Side-chain changes in a minibinder against an Arthrobacter helicase-associated domain

A tryptophan on a helix was the most distinctive residue of this site, on a helicase-associated domain-containing protein from Arthrobacter. The same helical stretch offered histidines, a valine and a phenylalanine, with arginines nearby. All structures and binding outcomes here were computational estimates, and none was measured.

The target sequence, possibly one domain of the protein, was: MLPEWQVTPRSTGDAARWRGRLEALVVYRSSGQDWPRHRGAASAEEHQLGVWIHTQRFMLRRGSLDAAKIQALDAALPGWRTGRRSGRKPAQDV

The starting minibinder, 90 residues long, was: PSPAALAAAARAAAEGNRGFRQMADAGLEEARRVSPRQVRLVRRIVELIFSGDERLDRELRRAIRELRRLVPRSRRRFRTAIDFFEDFLR

Structure prediction before any mutation:
Amino acid sequence: MLPEWQVTPRSTGDAARWRGRLEALVVYRSSGQDWPRHRGAASAEEHQLGVWIHTQRFMLRRGSLDAAKIQALDAALPGWRTGRRSGRKPAQDV
Amino acid sequence: PSPAALAAAARAAAEGNRGFRQMADAGLEEARRVSPRQVRLVRRIVELIFSGDERLDRELRRAIRELRRLVPRSRRRFRTAIDFFEDFLR
């Protein structure tokens, strides 16, 4: 069995580029970095990844993000939906 | 940052994000039906979002506010694109 098929249809090029962004964000996060920021980023890489994930969050909130993409993000990047805003919520004890 | 670097970054981000590209294209289509000035505003907003330069944040906010002022609420597709751009100010 050959490694990944050598011929890639044009329609899968768009999907492959999306997956490449996902993988780049996974690598970014695995290095111990917090979620990348689309504003106030320290590098061009952080900024581009920040814009990318912010777009996914916007699309999720408006119901425009494909279910397959939601599943891939949830599996690869736990906590991506809230990003840095996922500060601890106190247990309701009062 | 050079104008060429900003344009390249915006193009690369648009290619890697179909949802972003679709929203920017919708804004451009709506703007073309109104005026060349609104087309420039949409293009500039996209460039400013991908600049990453906080000196330009005031210009980004001004450009979005200007576009909102020019676009009546009845233009729902255009307003959705503006909401998308404005969300980047959060």

At the start, binder N17 lay against that tryptophan, target W52. On the binder's fifth helix, F84 rested on target T55 and F58, while F88 met target H38, V51 and H54. Binder I49 and F50 made backbone hydrogen bonds to target H47, and binder R18, D57 and D87 formed salt bridges with target D14, R39 and R61, respectively. Every change below was made in the binder, on the best design so far, and judged against that design.

E15D, in the first helix, ranked about the same as the start. The glutamate had grazed target R17, and the shorter aspartate grazed target R21 instead, while binder F50 lost its packing on target V51. Neither acid was firmly engaged in these models, which may be why length mattered little. E15 stayed.

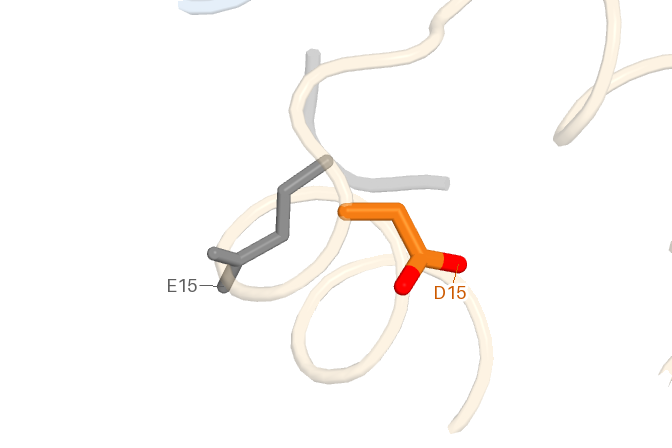
E15D is shown with the old binder laid onto the new pose, the old side chain gray and the new one orange; target residues, blue in close-ups, are too distant to appear. Only one of the repeated predictions is pictured each time, with dashes for its possible hydrogen bonds; the text goes by what most predictions agree on, which may be fewer bonds.

D87S, in the fifth helix, ranked higher and became the best design so far. The aspartate had hydrogen-bonded to target H54, leaned on target F58 and paired with target R61. Serine kept only the bonds to H54. Elsewhere, binder A13 gained packing on target Q48, binder F50 came off target V51, and binder R61 no longer sat near the like charge of target R39. Giving up a salt bridge was affordable, perhaps because a smaller side chain let the binder settle more comfortably.

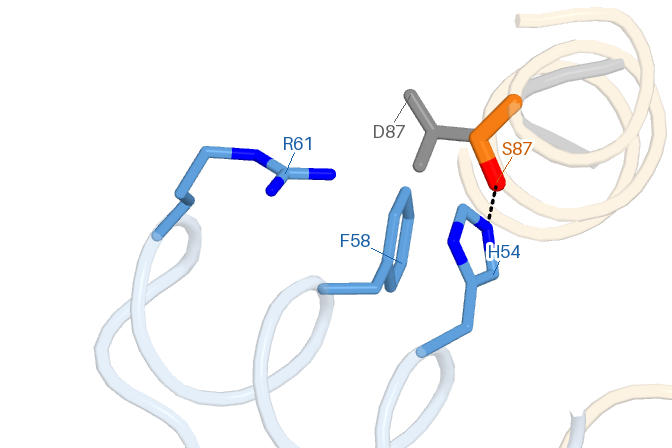
D87S is shown with target H54, F58 and R61.

R90Q, at the binder's C-terminus, was predicted to be harmless but brought no gain and was not kept. Arginine had only brushed target H38 and R39, and glutamine brushed H38 alone. Binder A13 also slipped off target Q48, at no evident cost.

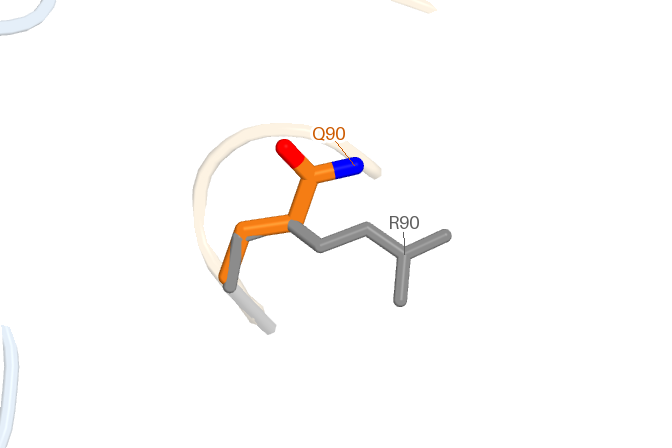
R90Q is shown with no target residue near enough to draw.

With S87N, predicted affinity decreased, so serine stayed. The serine had hydrogen-bonded to target H54, whereas the mutant could not be placed reliably on the target. Asparagine can also form hydrogen bonds, so its greater bulk or different geometry was a plausible cause.

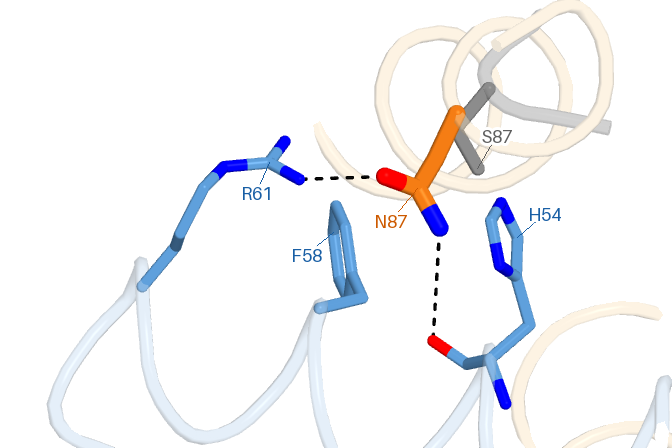
S87N is shown beside target H54, F58 and R61.

F84W, also in the fifth helix, had a neutral predicted effect and was not carried forward. Tryptophan covered target T55 and F58 as phenylalanine had, and added a hydrogen bond to T55. However, the binder shifted, separating its A13 from target Q48 and its E54 from target G40. Those losses may have cancelled the local gain.

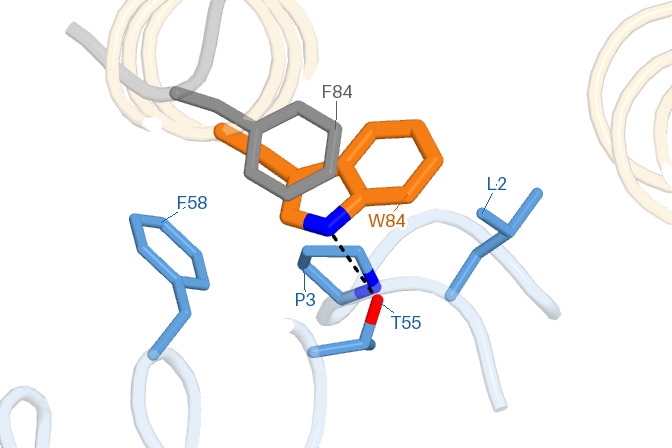
F84W is shown with target L2, P3, T55 and F58.

N17V, in the loop after the first helix, ranked lower and was dropped. Asparagine had lain against target W52, but valine met target Q48 instead. The binder moved, and its R18 lost the salt bridge to target D14. Valine branches close to the backbone and has no polar group, either of which might have suited this turn poorly.

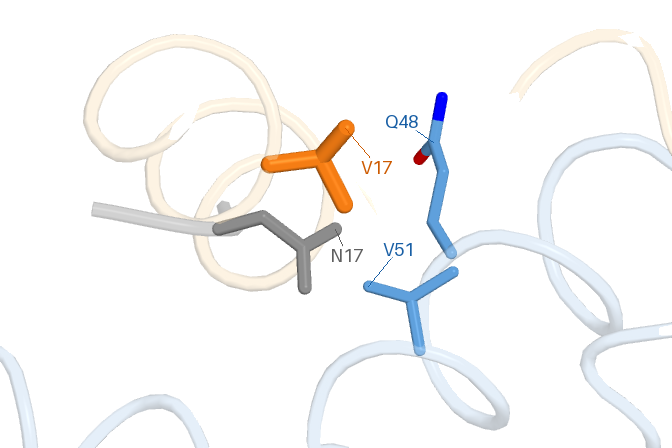
N17V is shown with target Q48 and V51, the old binder overlaid on the new pose.

F88E was predicted to be very harmful and was rejected. The phenylalanine had nestled against target H38, V51 and H54, with a backbone hydrogen bond to H38, and no dependable bound arrangement emerged for the mutant. Glutamate probably removed a broad packing surface while putting a charge where it would be partly shielded from water.

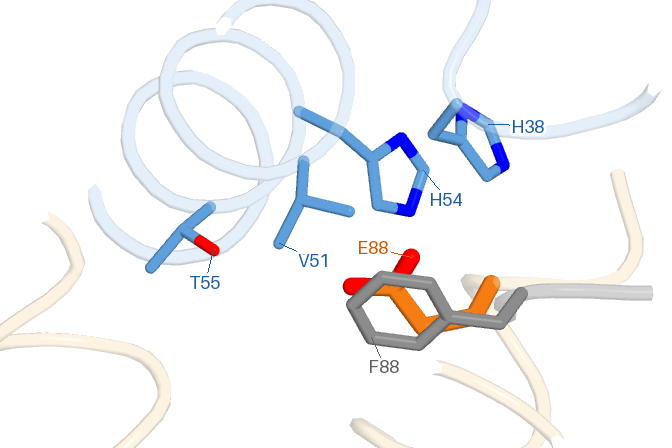
F88E is shown among target H38, V51, H54 and T55.

S74R left the ranking essentially unchanged, and serine was retained. Neither residue made a lasting contact with the target from this binder loop, so the added length and positive charge apparently had nothing to act on.

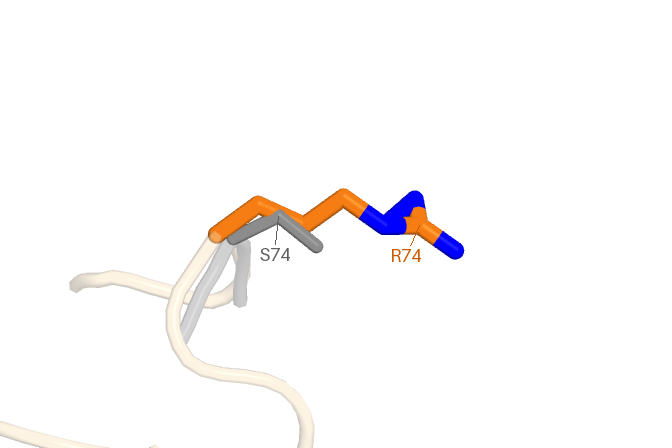
S74R is shown with the old binder laid onto the new pose and no target residue in range.

For F20Y, in the second helix, the predicted effect was negative, and the change was discarded. Phenylalanine had rested on target V51, while the tyrosine mutant's placement was uncertain. The two differ only by a hydroxyl, which suggested that this nonpolar contact lacked either room or a hydrogen-bonding partner for it.

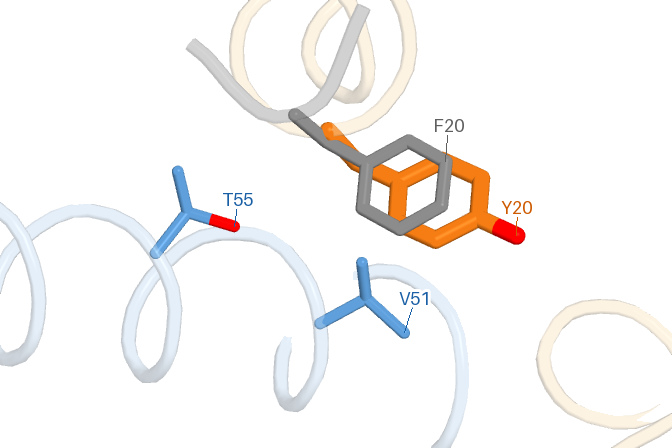
F20Y is shown with target V51 and T55.

L89G, at the end of the fifth helix, was expected to hurt and was not kept. Leucine had only skimmed target R39, whereas glycine made a backbone hydrogen bond to it. Binder D57 gained packing on that arginine too, but the positive charge of binder R61 drew close to it. Repulsion, or glycine's tendency to loosen a helix, may have outweighed the new contacts.

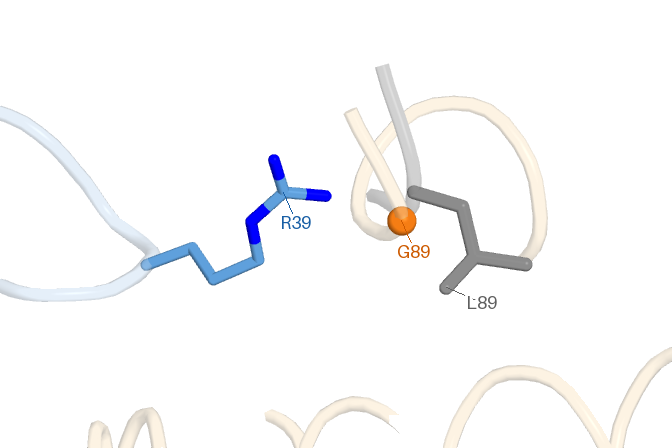
L89G is shown next to target R39.

F50Y, in the third helix, ranked about level with the best design so far and did not replace it. Both residues made the backbone hydrogen bond to target H47. Binder R18 gained packing on target R17, while binder R90 came near the like charge of target R61. The hydroxyl disfavored at binder position 20 was tolerated here, perhaps because the main contact did not depend on the ring.

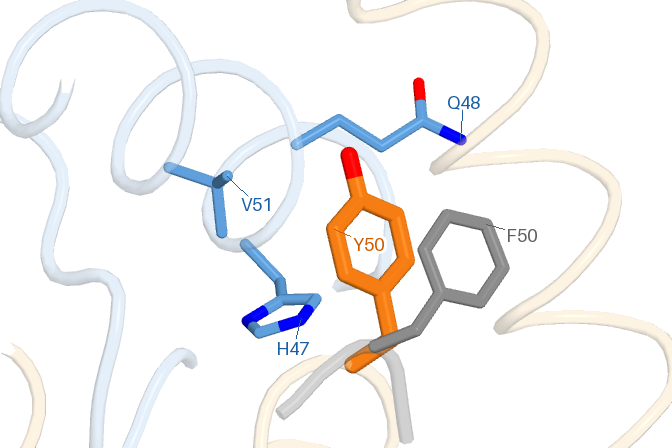
F50Y is shown with target H47, Q48 and V51.

S87L ranked far lower, and serine again stayed. Leucine had no polar group to reproduce serine's side-chain hydrogen bond to target H54, and the mutant gave no trustworthy model of the complex. With aspartate and asparagine also ranking below serine, this position seemed to prefer something both small and polar.

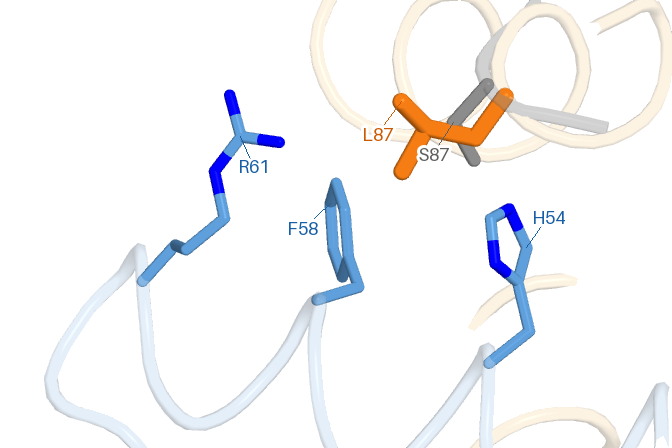
S87L is shown with target H54, F58 and R61.

Predicted affinity decreased sharply with F84S, which was set aside. The ring that had covered target T55 and F58 was gone, and the binder's position became uncertain. Serine was probably too small and polar for that surface, although it had suited binder position 87 just one helical turn away.

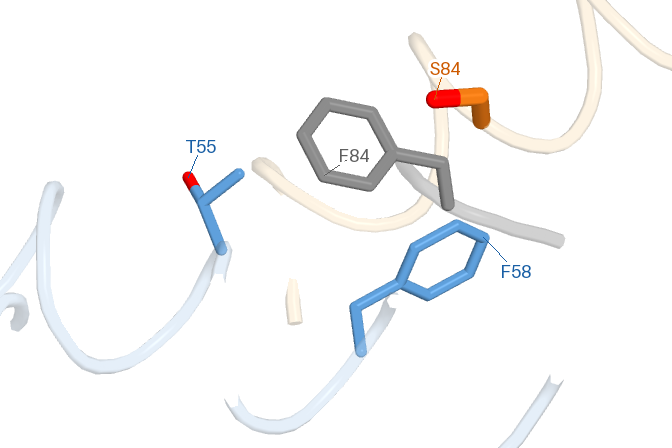
F84S is shown with target T55 and F58.

F50L was predicted to be helpful and joined D87S in the best design so far. Leucine kept the same backbone hydrogen bond to target H47, and no other contacts changed, so the contacts did not explain the gain. The position evidently did not need an aromatic ring.

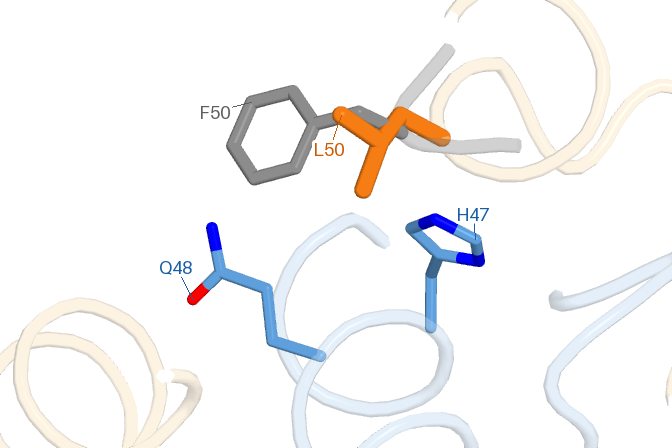
F50L is shown beside target H47 and Q48.

F84V had a strongly negative predicted effect, so phenylalanine remained. In place of the packing on target T55 and F58, there was no convincing bound model. Hydrophobic character alone thus appeared insufficient. Since tryptophan was tolerated and serine and valine were not, the position probably needed the reach and flat face of a large ring.

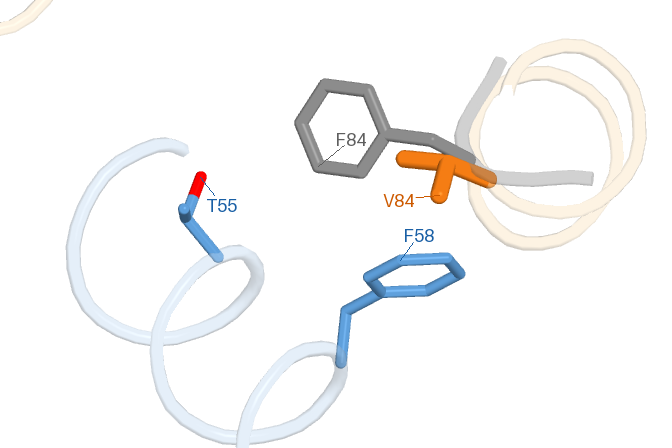
F84V is shown with target T55 and F58, the mutant laid onto the earlier design's pose.

N17H ranked about the same and was not adopted. In this comparison, asparagine made only glancing contacts with target R21, Q48, V51 and W52, while histidine sat more firmly against Q48 and V51. Valine had also reached Q48 yet ranked lower, so polarity or backbone fit may have mattered more than that contact.

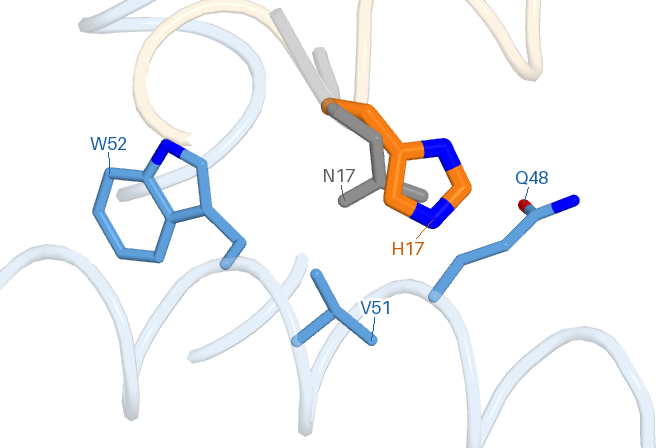
N17H is shown with target Q48, V51 and W52.

L56E, in the loop before the fourth helix, was predicted to be harmless, with no advantage to carry forward. Neither leucine nor glutamate held a consistent contact with the target. Adding an acid near an arginine-rich site did not by itself produce a salt bridge.

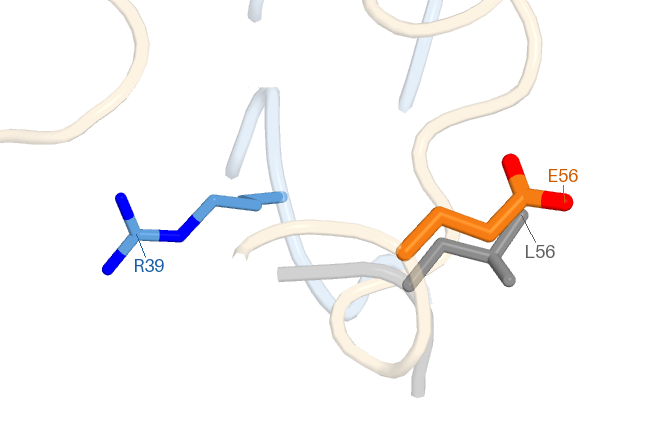
L56E is shown with target R39.

With D57M, in the fourth helix, predicted affinity increased greatly, and the mutant became the best design so far. Aspartate had formed a salt bridge with target R39, and methionine lay against that residue instead. Binder G16 and G52 gained backbone hydrogen bonds to target W52 and H47, respectively, and binder M23 met target M59. Binder R18 also left the like charge of target R17, although binder D83 lost its packing on target F58 and binder S87 its backbone bond to target H54.

Arginine offers a hydrocarbon stretch and a flat end for packing as well as a charge, and exposed salt bridges often contribute little because water competes for both partners. Flexible methionine may have used that surface while allowing a better fit across the site.

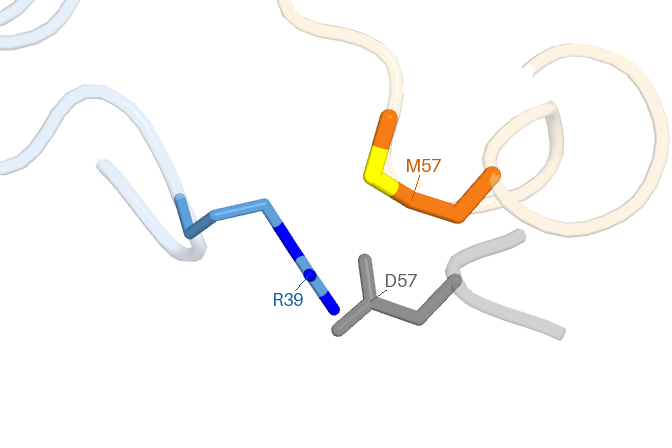
D57M is shown with target R39.

T80E, in the fifth helix, ranked lower and was not kept. Threonine had lightly touched target F58 and R62, and glutamate formed a salt bridge with R62. Binder S87 gained packing on target F58, but binder G16 lost its backbone hydrogen bond to target W52. The new charge pair may have come at the expense of the fit elsewhere.

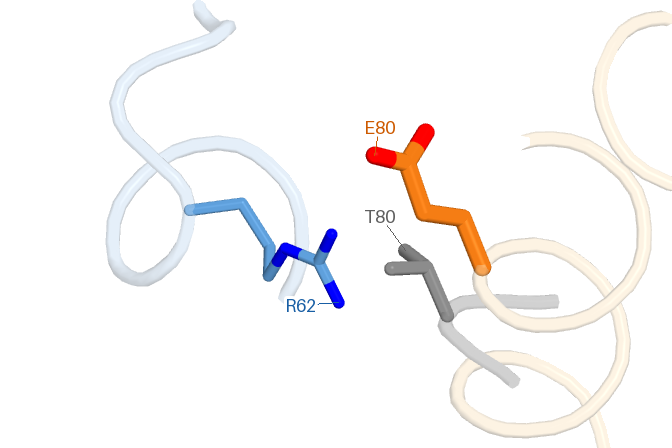
T80E is shown with target R62.

The best design overall combined D87S, F50L and D57M. It ranked far higher than the start, and its interface was predicted with confidence.

Its sequence was: PSPAALAAAARAAAEGNRGFRQMADAGLEEARRVSPRQVRLVRRIVELILSGDERLMRELRRAIRELRRLVPRSRRRFRTAIDFFESFLR

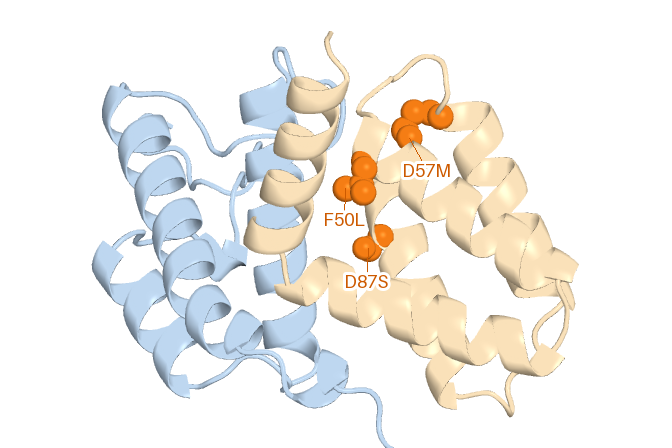
The whole final complex is shown with the target pale blue, the binder pale orange and the side chains changed by F50L, D57M and D87S as orange spheres.

For this target, the predictions favored an interface carried by aromatic binder residues: F88 against target H38, V51 and H54, F84 against target T55 and F58, and F20 against target V51. Tryptophan was an acceptable alternative at binder position 84. Around those rings, they favored a small polar serine at binder position 87 for target H54, methionine at position 57 for target R39, leucine at position 50, and asparagine or histidine at position 17. In the final model, backbone hydrogen bonds to target H38, R39, H47 and W52 supported this arrangement, as did salt bridges from binder E15, R21 and E54 to target R17, D14 and R39, respectively.

In the binder, the predictions argued against small residues at position 84, an acid at 88, a hydroxyl on the ring at 20, larger residues at 87, valine at 17, glycine at 89 and glutamate at 80. They favored preserving the fit of the whole interface over adding a single hydrogen bond or salt bridge that disturbed it.